# Side-chain replacements in a nanobody against the thioesterase YigI

The target is the medium/long-chain acyl-CoA thioesterase YigI from Aquisalimonas sp. 2447.

Target sequence: MALVEEPPFMRNLGTRFVDARPGYCETVLTVTDAHLQQDGYVHAGVQGALADHTSGCAAFTLVAADDIILTAEYKVNLLRPGVGERLRCRATVLRAGRTLMVTEADVLAERDGEERLVARVTATMAVTTAR

Starting nanobody, numbered sequentially along the chain: QVQLVESGGGLVQVGGSLRLSCVVSGSVDRLSLMGWYRQAPGKRREMVADIDIYLSTEYAGSVKGRFTISRDNAKKTSYLQMNNVKPEDTGVYYCRLSNEESYWGQGTQVTVSS

The predicted pose of the binder on its target:
């Protein structure tokens, strides 16, 4: 069962939803030239978008059917150069309040079957009721 | 303790078929992403195929249309059906389970001969 609708931007980016459970979401993204910055590293914006999407999905697993999740803020700490054939993002909900949820996501780059943490993202998600 | 055991490797003729199996045993909560990688001597290990819990798949371009990955969650098993094999498919094939950690099998040799 797909728990989260793929937004057009993330479909175009090439993300794939691989797993979810209450308070958790996991995605992957196959790296293409379109994802690279000028020096051949995965663009920080791609990593941020992946982590934002995955964090929102994790938060969405914990809210009511009529609720929507909107990102209020996120901070990306880029820890290592984004080098690899694939990115993997795992997000968890650290705190689930009624109107705000705090999440944390790890972005891993896979090269030759080895994964390395390349970014860590914390985010605040706003819970609102659809109009 | 999680173990992955591959089977089904061996010698196969160019253009032939071979089916690899990987059984996951031990204490594991979820079989999130199951996959197959391969490594030829002197080459880097490369992804061949994977399949997620929702049965969505991804393939390396070099095997697309020839290989098929599938899984049987009840048996904790993934399968790689290799059809129309080519000499460049020769290598050691490793199964992988990606959860919060990555788990690897010991590998099974596939040798394509003419």
């Amino acid at each position: 069962m797909a728990l989260v609708e793929e937004p057009p931007f993330m479909r175009n980016l090439g993300t794939r939803f691989v797993d979810a459970r209450p308070g958790y979401c996991e995605t992957v993204l196959t790296v293409t030239d379109a994802h690279l910055q000028q020096d051949g590293y995965v663009h920080a914006g791609v990593q941020g978008a992946l982590a934002d999407h995955t964090s929102g999905c994790a938060a969405f697993t914990l809210v009511a059917a009529d609720d929507i999740i909107l990102t209020a803020e996120y901070k990306v700490n880029l820890l290592r150069p984004g080098v690899g054939e694939r990115l993997r993002c795992r997000a968890t909900v650290l705190r689930a309040g009624r109107t705000l949820m705090v999440t944390e996501a790890d972005v891993l780059a896979e090269r030759d079957g080895e994964e390395r943490l390349v970014a860590r993202v914390t985010a605040t998600m706003a819970v609102t009721t659809a109009r | 303790q999680v173990q992955l055991v591959e089977s089904g490797g061996g010698l196969v003729q160019v253009g032939g078929s071979l089916r690899l199996s990987c059984v996951v045993s031990g204490s594991v909560d979820r079989l999130s992403l199951m996959g197959w990688y391969r490594q030829a001597p002197g080459k880097r290990r490369e992804m061949v195929a994977d399949i997620d819990i929702y049965l969505s798949t991804e393939y390396a371009g070099s095997v697309k249309g020839r290989f098929t990955i599938s899984r049987d969650n009840a048996k904790k098993t993934s399968y790689l059906q290799m059809n129309n094999v080519k000499p460049e498919d020769t290598g050691v094939y490793y199964c992988r389970l990606s959860n919060e950690e990555s788990y690897w099998g010991q590998g099974t040799q596939v040798t394509v001969s003419s």

All structures and outcomes here come from computational prediction, and no affinity has been measured.

## Mutant 1: S32->G/I53->T/Y54->F

In the starting nanobody, S32 of CDR1 hydrogen-bonds to the target's D19. In CDR2, I53 rests against that same aspartate, and Y54 lies over the target's F17 and V18.

Predicted affinity is higher, and this becomes the working design. G32 hardly reaches D19, but T53 keeps its contact there and adds hydrogen bonds to the backbone of V18, while F54 covers F17 through D19. Threonine plausibly suits an exposed strand edge because it is branched like isoleucine but also offers a hydroxyl. The three replacements arrive together, so none can take the credit alone.

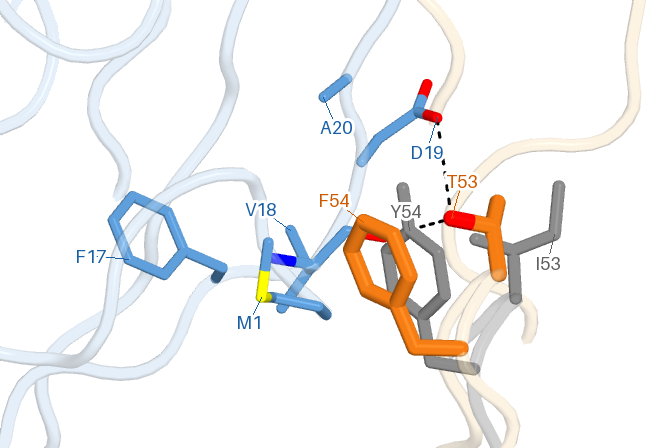
Y54->F and I53->T beside the target's F17, V18 and D19, with old side chains gray, new ones orange and target residues blue. These views use one predicted model apiece and draw its polar contacts as dashes; the discussion ignores those that don't recur across predictions.

## Mutant 2: G32->A/F54->L/S102->R

The nanobody's G32 grazes the target's D19, F54 covers F17 through D19, and S102 in CDR3 hydrogen-bonds to the target's E115.

The result is a large predicted loss, and the complex can no longer be modelled reliably. Alanine may crowd position 32, leucine lacks the flat ring, and arginine may be too long to substitute for serine, but these possibilities cannot be separated.

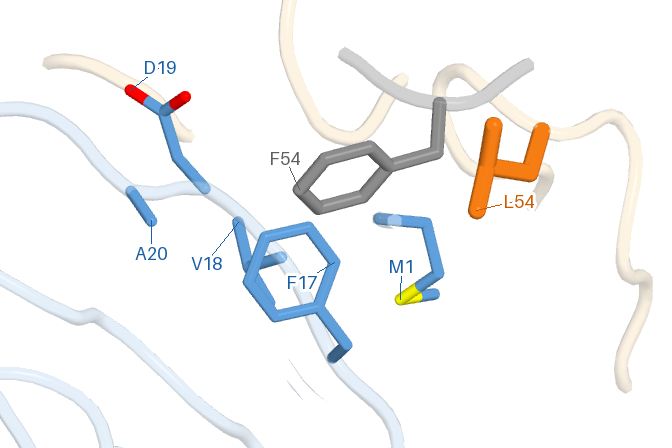
F54->L near the target's M1, F17, V18 and D19.

## Mutant 3: G32->Y

Here CDR1 changes only at G32, which makes marginal contact with the target's D19.

Predicted affinity decreases sharply, with no dependable placement of the nanobody. Serine and glycine have both been accommodated here, so the likely problem is too little room for an aromatic ring.

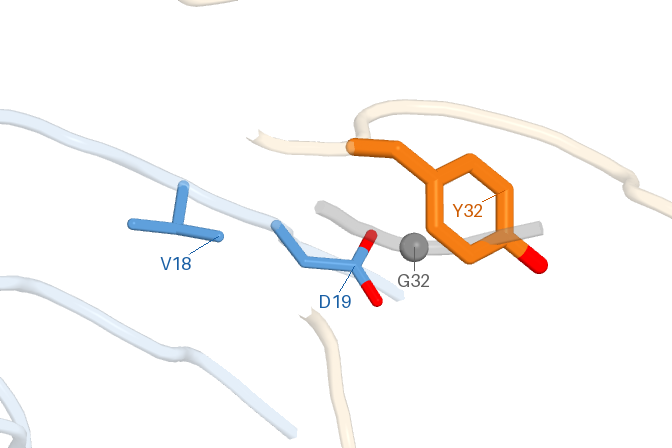
G32->Y with the target's V18 and D19.

## Mutant 4: R30->Y/E58->S/E101->D

R30 in CDR1 forms a salt bridge with the target's D19 while lying against its like-charged R21. E58 in CDR2 pairs with the target's R16 and R86 and hydrogen-bonds to its T30. E101 in CDR3 only brushes the target's R90.

This combination is computed to be strongly unfavorable and yields no trustworthy complex. Removing the carboxylate at 58 from two arginines is one plausible cause, though the ring at 30 or the shorter acid at 101 could also matter.

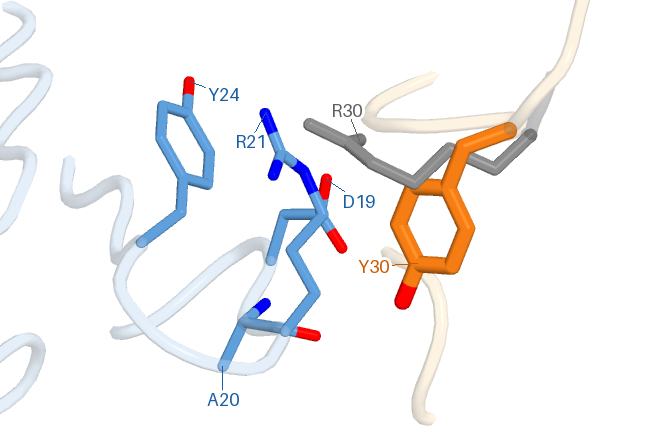
R30->Y, overlaid on the working design's pose, near the target's D19, R21 and Y24.

## Mutant 5: D52->N

D52 in CDR2 makes a salt bridge with the target's R16 and leans against V18.

Predicted affinity is lower, so the aspartate stays. N52 hydrogen-bonds to the backbone of the target's F17, but the salt bridge is gone, as is the main-chain hydrogen bond between the nanobody's T53 and V18. In this setting, the amide's new bond apparently does not repay those losses.

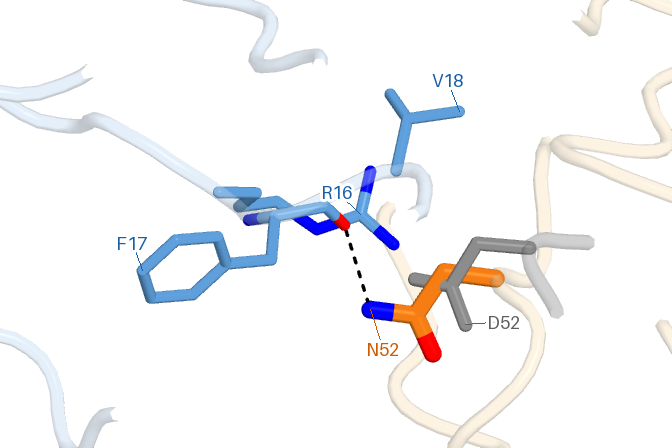
D52->N alongside the target's R16, F17 and V18.

## Mutant 6: S98->N

In the working design, S98 of CDR3 hydrogen-bonds to the target's E26 and R90.

The replacement is predicted to be damaging. N98 lies against the target's R88 without either hydrogen bond, and the nanobody's S102 loses its bond to E115. Asparagine can donate and accept hydrogen bonds just as serine can, so the trouble is probably where its polar atoms land.

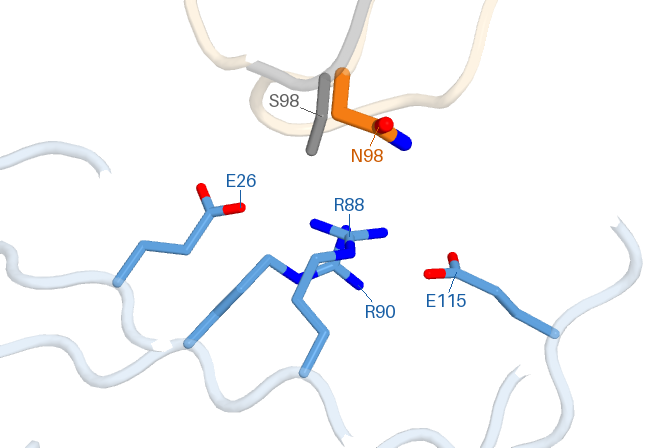
S98->N among the target's E26, R88, R90 and E115.

## Mutant 7: D50->E/D52->Q/R96->W

In CDR2, D50 pairs with the target's R16 and R86, and D52 with R16. R96 in CDR3 forms salt bridges with the target's E110 and E115, although it also sits near R88.

Predicted affinity falls steeply, and no credible binding mode emerges. One acid is lengthened, another neutralized, and a positive charge exchanged for a bulky ring. Disrupted charge pairing is a reasonable explanation, but no single replacement can be blamed.

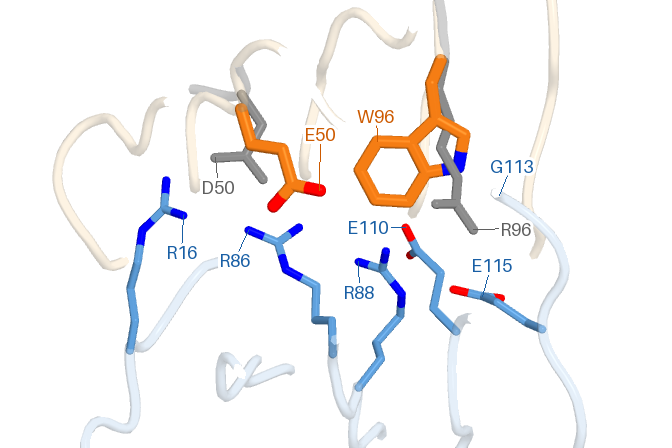
R96->W and D50->E, overlaid on the working design's pose, with the target's R16, R86, E110 and E115.

## Mutant 8: R30->S

The nanobody's R30 sits between opposite charges on the target, bridging to D19 while pressing against R21.

There is a predicted gain, and S30 enters the working design. The serine hydrogen-bonds to R21, and so now does the nanobody's N99. Relieving the repulsion between arginines seems to be worth more than the salt bridge, and a small hydroxyl turns R21 into a partner.

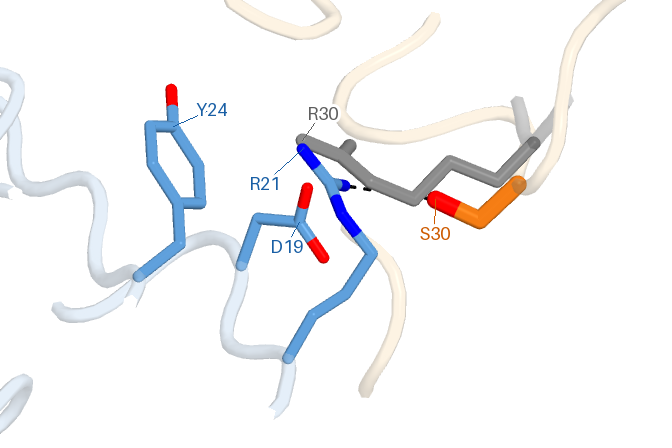
R30->S near the target's D19, R21 and Y24.

## Mutant 9: E100->G

E100 in CDR3 lies against the target's R21 and Y24, with a salt bridge to the former and a backbone hydrogen bond to the latter.

Predicted affinity increases, and G100 is carried forward. The bond to Y24 survives, and the nanobody's N99 now engages R21 through a backbone hydrogen bond. Contacts alone do not explain the gain. An exposed salt bridge may be worth little, and glycine may let the loop settle more comfortably.

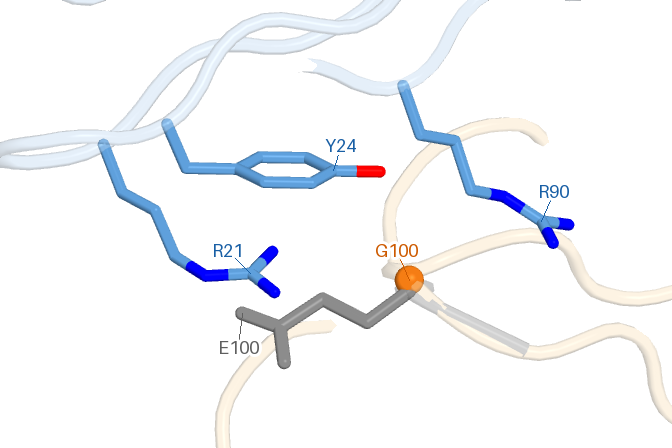
E100->G with the target's R21, Y24 and R90.

## Mutant 10: N99->W

N99 in CDR3 is linked to the target's R21 by a backbone hydrogen bond.

This gives a predicted loss, and the working design keeps N99. The tryptophan spreads over the target's D19, A20, R21, Y24 and E26, but elsewhere the nanobody's D52 loses packing with R16 and V18, and its Y37 with E110. The ring finds a broad surface, seemingly at the expense of the fit elsewhere in this design.

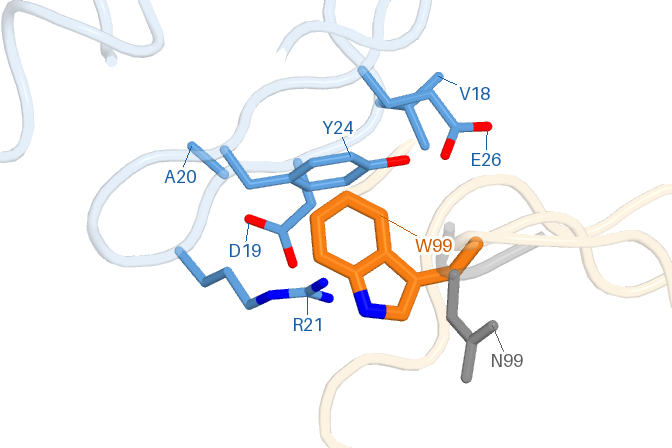
N99->W against the target's D19, A20, R21, Y24 and E26.

## Mutant 11: T53->Q

T53 in CDR2 hydrogen-bonds to the backbone of the target's V18, through both main chain and side chain, and also to D19.

Predicted affinity is much lower. Q53 merely skims the target's V18 through A20, and the nanobody's neighboring D52 and F54 lose contact with V18. Glutamine is polar too, but its amide probably sits too far out to replace a hydroxyl held close to the backbone.

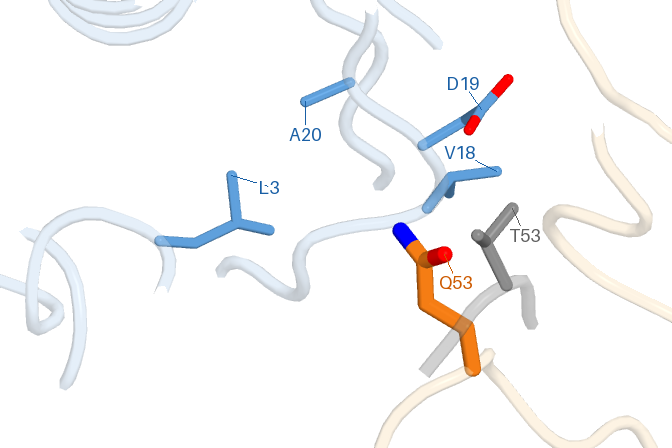
T53->Q beside the target's V18, D19 and A20.

## Mutant 12: L33->Q

L33 in CDR1 makes a hydrophobic contact with the target's V18.

The replacement is predicted to be tolerated, with essentially no change, and the working design retains leucine. Q33 still touches V18 and adds a hydrogen bond to the target's R88, while the nanobody's framework Y37 loses its hold on E110. The gains and losses appear to cancel at this border between apolar and charged surface.

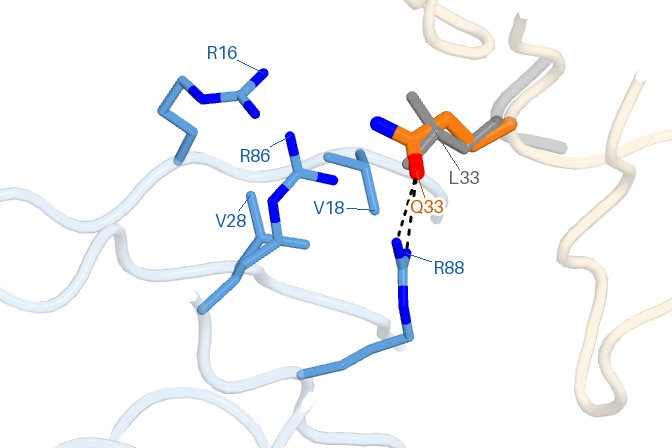
L33->Q near the target's V18, V28 and R88.

## Mutant 13: G100->V

G100 in CDR3 meets the target through a backbone hydrogen bond to Y24.

Valine is computed to be highly unfavorable. It touches Y24 and makes backbone hydrogen bonds to both Y24 and the target's R90, yet the nanobody's N99 loses its bond to R21. These contacts do not account for so large a drop. Since glutamate was accommodated here, branching next to the backbone is a likelier problem than size alone.

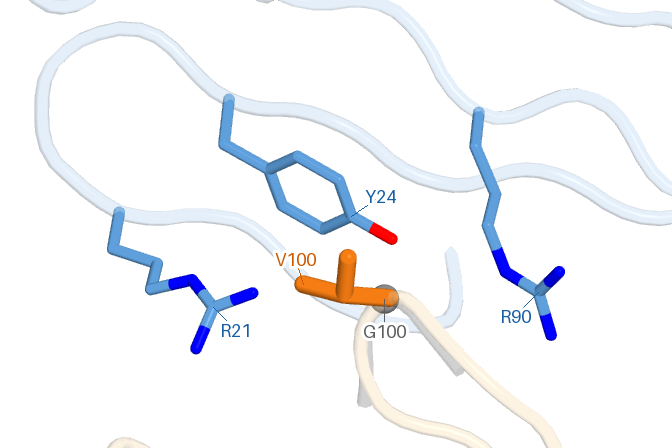
G100->V with the target's R21, Y24 and R90.

## Mutant 14: S30->L

S30 in CDR1 offers its hydroxyl to the target's R21.

Predicted affinity drops heavily, and the nanobody's position becomes uncertain. Serine and arginine could each make a polar interaction here. Leucine cannot, and it probably pushes an apolar group between the target's charged D19 and R21.

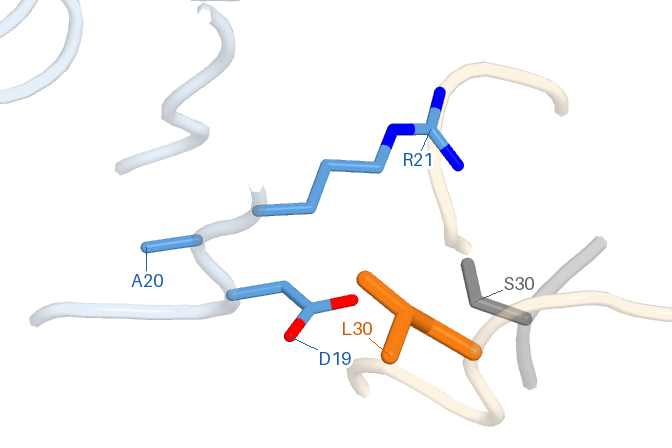
S30->L near the target's D19, A20 and R21.

## Mutant 15: D52->N/S98->H/N99->W

In CDR2, D52 pairs with the target's R16 and touches V18. In CDR3, S98 hydrogen-bonds to the target's E26 and R90, and N99 has its backbone bond to R21.

Predicted affinity is higher, and all three replacements join the working design. N52 bonds to the backbone of the target's F17. H98 lies against R88 and hydrogen-bonds to it and to E110, while W99 covers V18 through R21, Y24 and E26.

D52->N and N99->W each gave a predicted loss alone, the former in an earlier background, so their effects appear to depend on context. Histidine may anchor CDR3 in a way that lets the tryptophan pay off, but S98->H has not been examined alone.

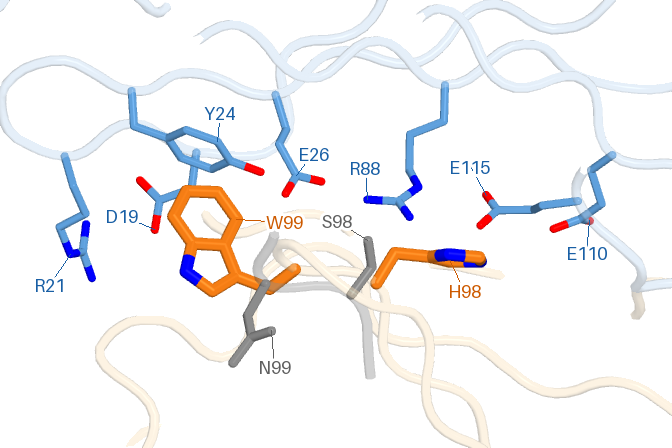
N99->W and S98->H with the target's D19, R21, Y24, E26, R88 and E110.

## Mutant 16: W99->E

W99 in CDR3 spans the target's V18 through R21, along with Y24 and E26.

The predicted loss is large. E99 gives up that coverage and brings a negative charge close to the target's D19, while the nanobody's T53 loses hydrogen bonds to V18 and D19. Lost packing and repulsion probably both contribute, since neutral asparagine and tryptophan have each been workable here.

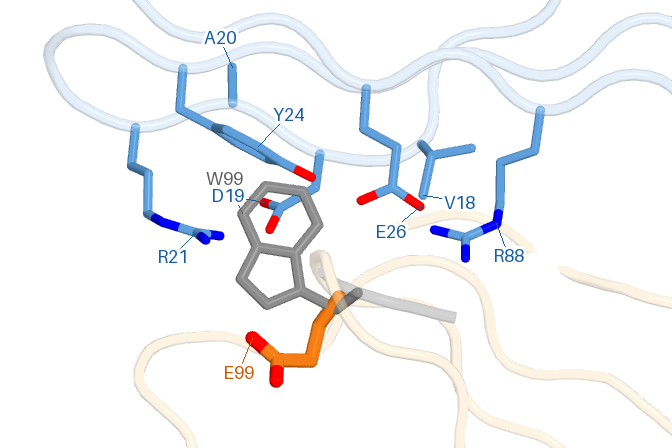
W99->E near the target's D19, R21, Y24 and E26.

## Mutant 17: D50->Q

D50 in CDR2 forms salt bridges with the target's R16 and R86.

Glutamine is predicted to be severely damaging, leaving no convincing model of the complex. It removes the charge and lengthens the side chain. Either could matter, as the mutant carrying the longer E50 also fared badly, albeit with other replacements present.

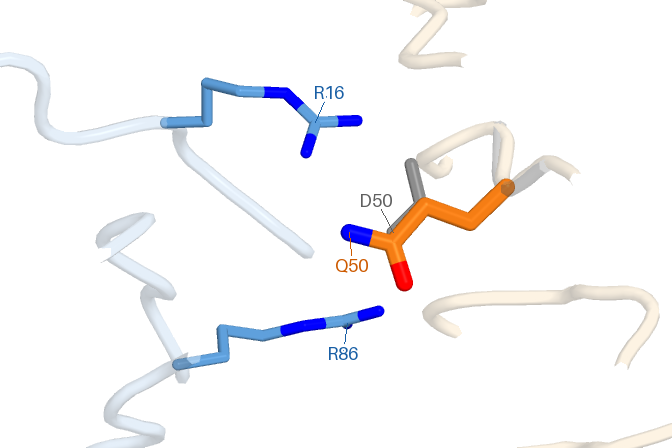
D50->Q, overlaid on the working design's pose, with the target's R16 and R86.

## What the predictions favor against YigI

The best design overall is mutant 15, with a confidently modelled interface and a predicted affinity far above that of the starting nanobody. It carries R30->S/S32->G/D52->N/I53->T/Y54->F/S98->H/N99->W/E100->G.

Final sequence: QVQLVESGGGLVQVGGSLRLSCVVSGSVDSLGLMGWYRQAPGKRREMVADINTFLSTEYAGSVKGRFTISRDNAKKTSYLQMNNVKPEDTGVYYCRLHWGESYWGQGTQVTVSS

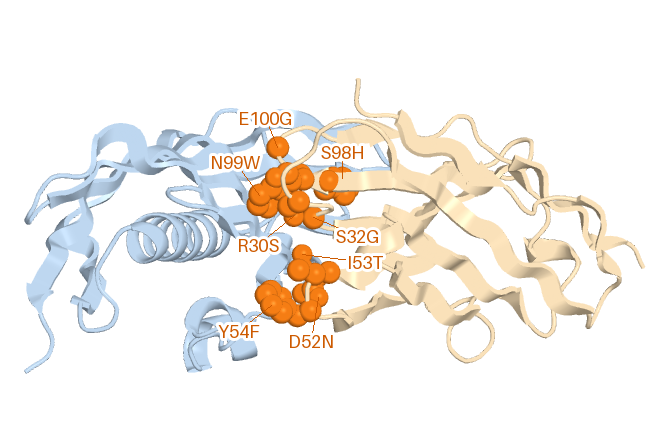
The whole final complex, with the target pale blue, the nanobody pale orange and side chains that differ from the start as orange spheres.

The predictions favor complementary charges around the target's R16, R86 and E110. The nanobody's short acid D50 meets both arginines, E58 supports it at R16, and R96 pairs with E110, although D50 is the only one of these replaced on its own. Framework residues Y37, R44 and W104 extend the contact across the target's E110 through G113.

Along the target's F17 to R21, the preference is for compact side chains on the nanobody: a hydroxyl at 30, glycine at 32 and threonine at 53. F54 supplies a ring against the target's M1, V4 and F17, and position 33 accepts leucine or glutamine. In CDR3, the predictions favor glycine at 100, with H98 beside the target's R88 and W99 across the surface around Y24. That pair is favored as a set with N52.

The replacements to avoid on the nanobody are a large ring at 32, leucine at 30, glutamine at 50 or 53, asparagine at 98, glutamate at 99 and valine at 100. Salt bridges are not all worth keeping, since giving up those at 30 and 100 raises predicted affinity, and extra contact is favored only when the rest of the interface can accommodate it.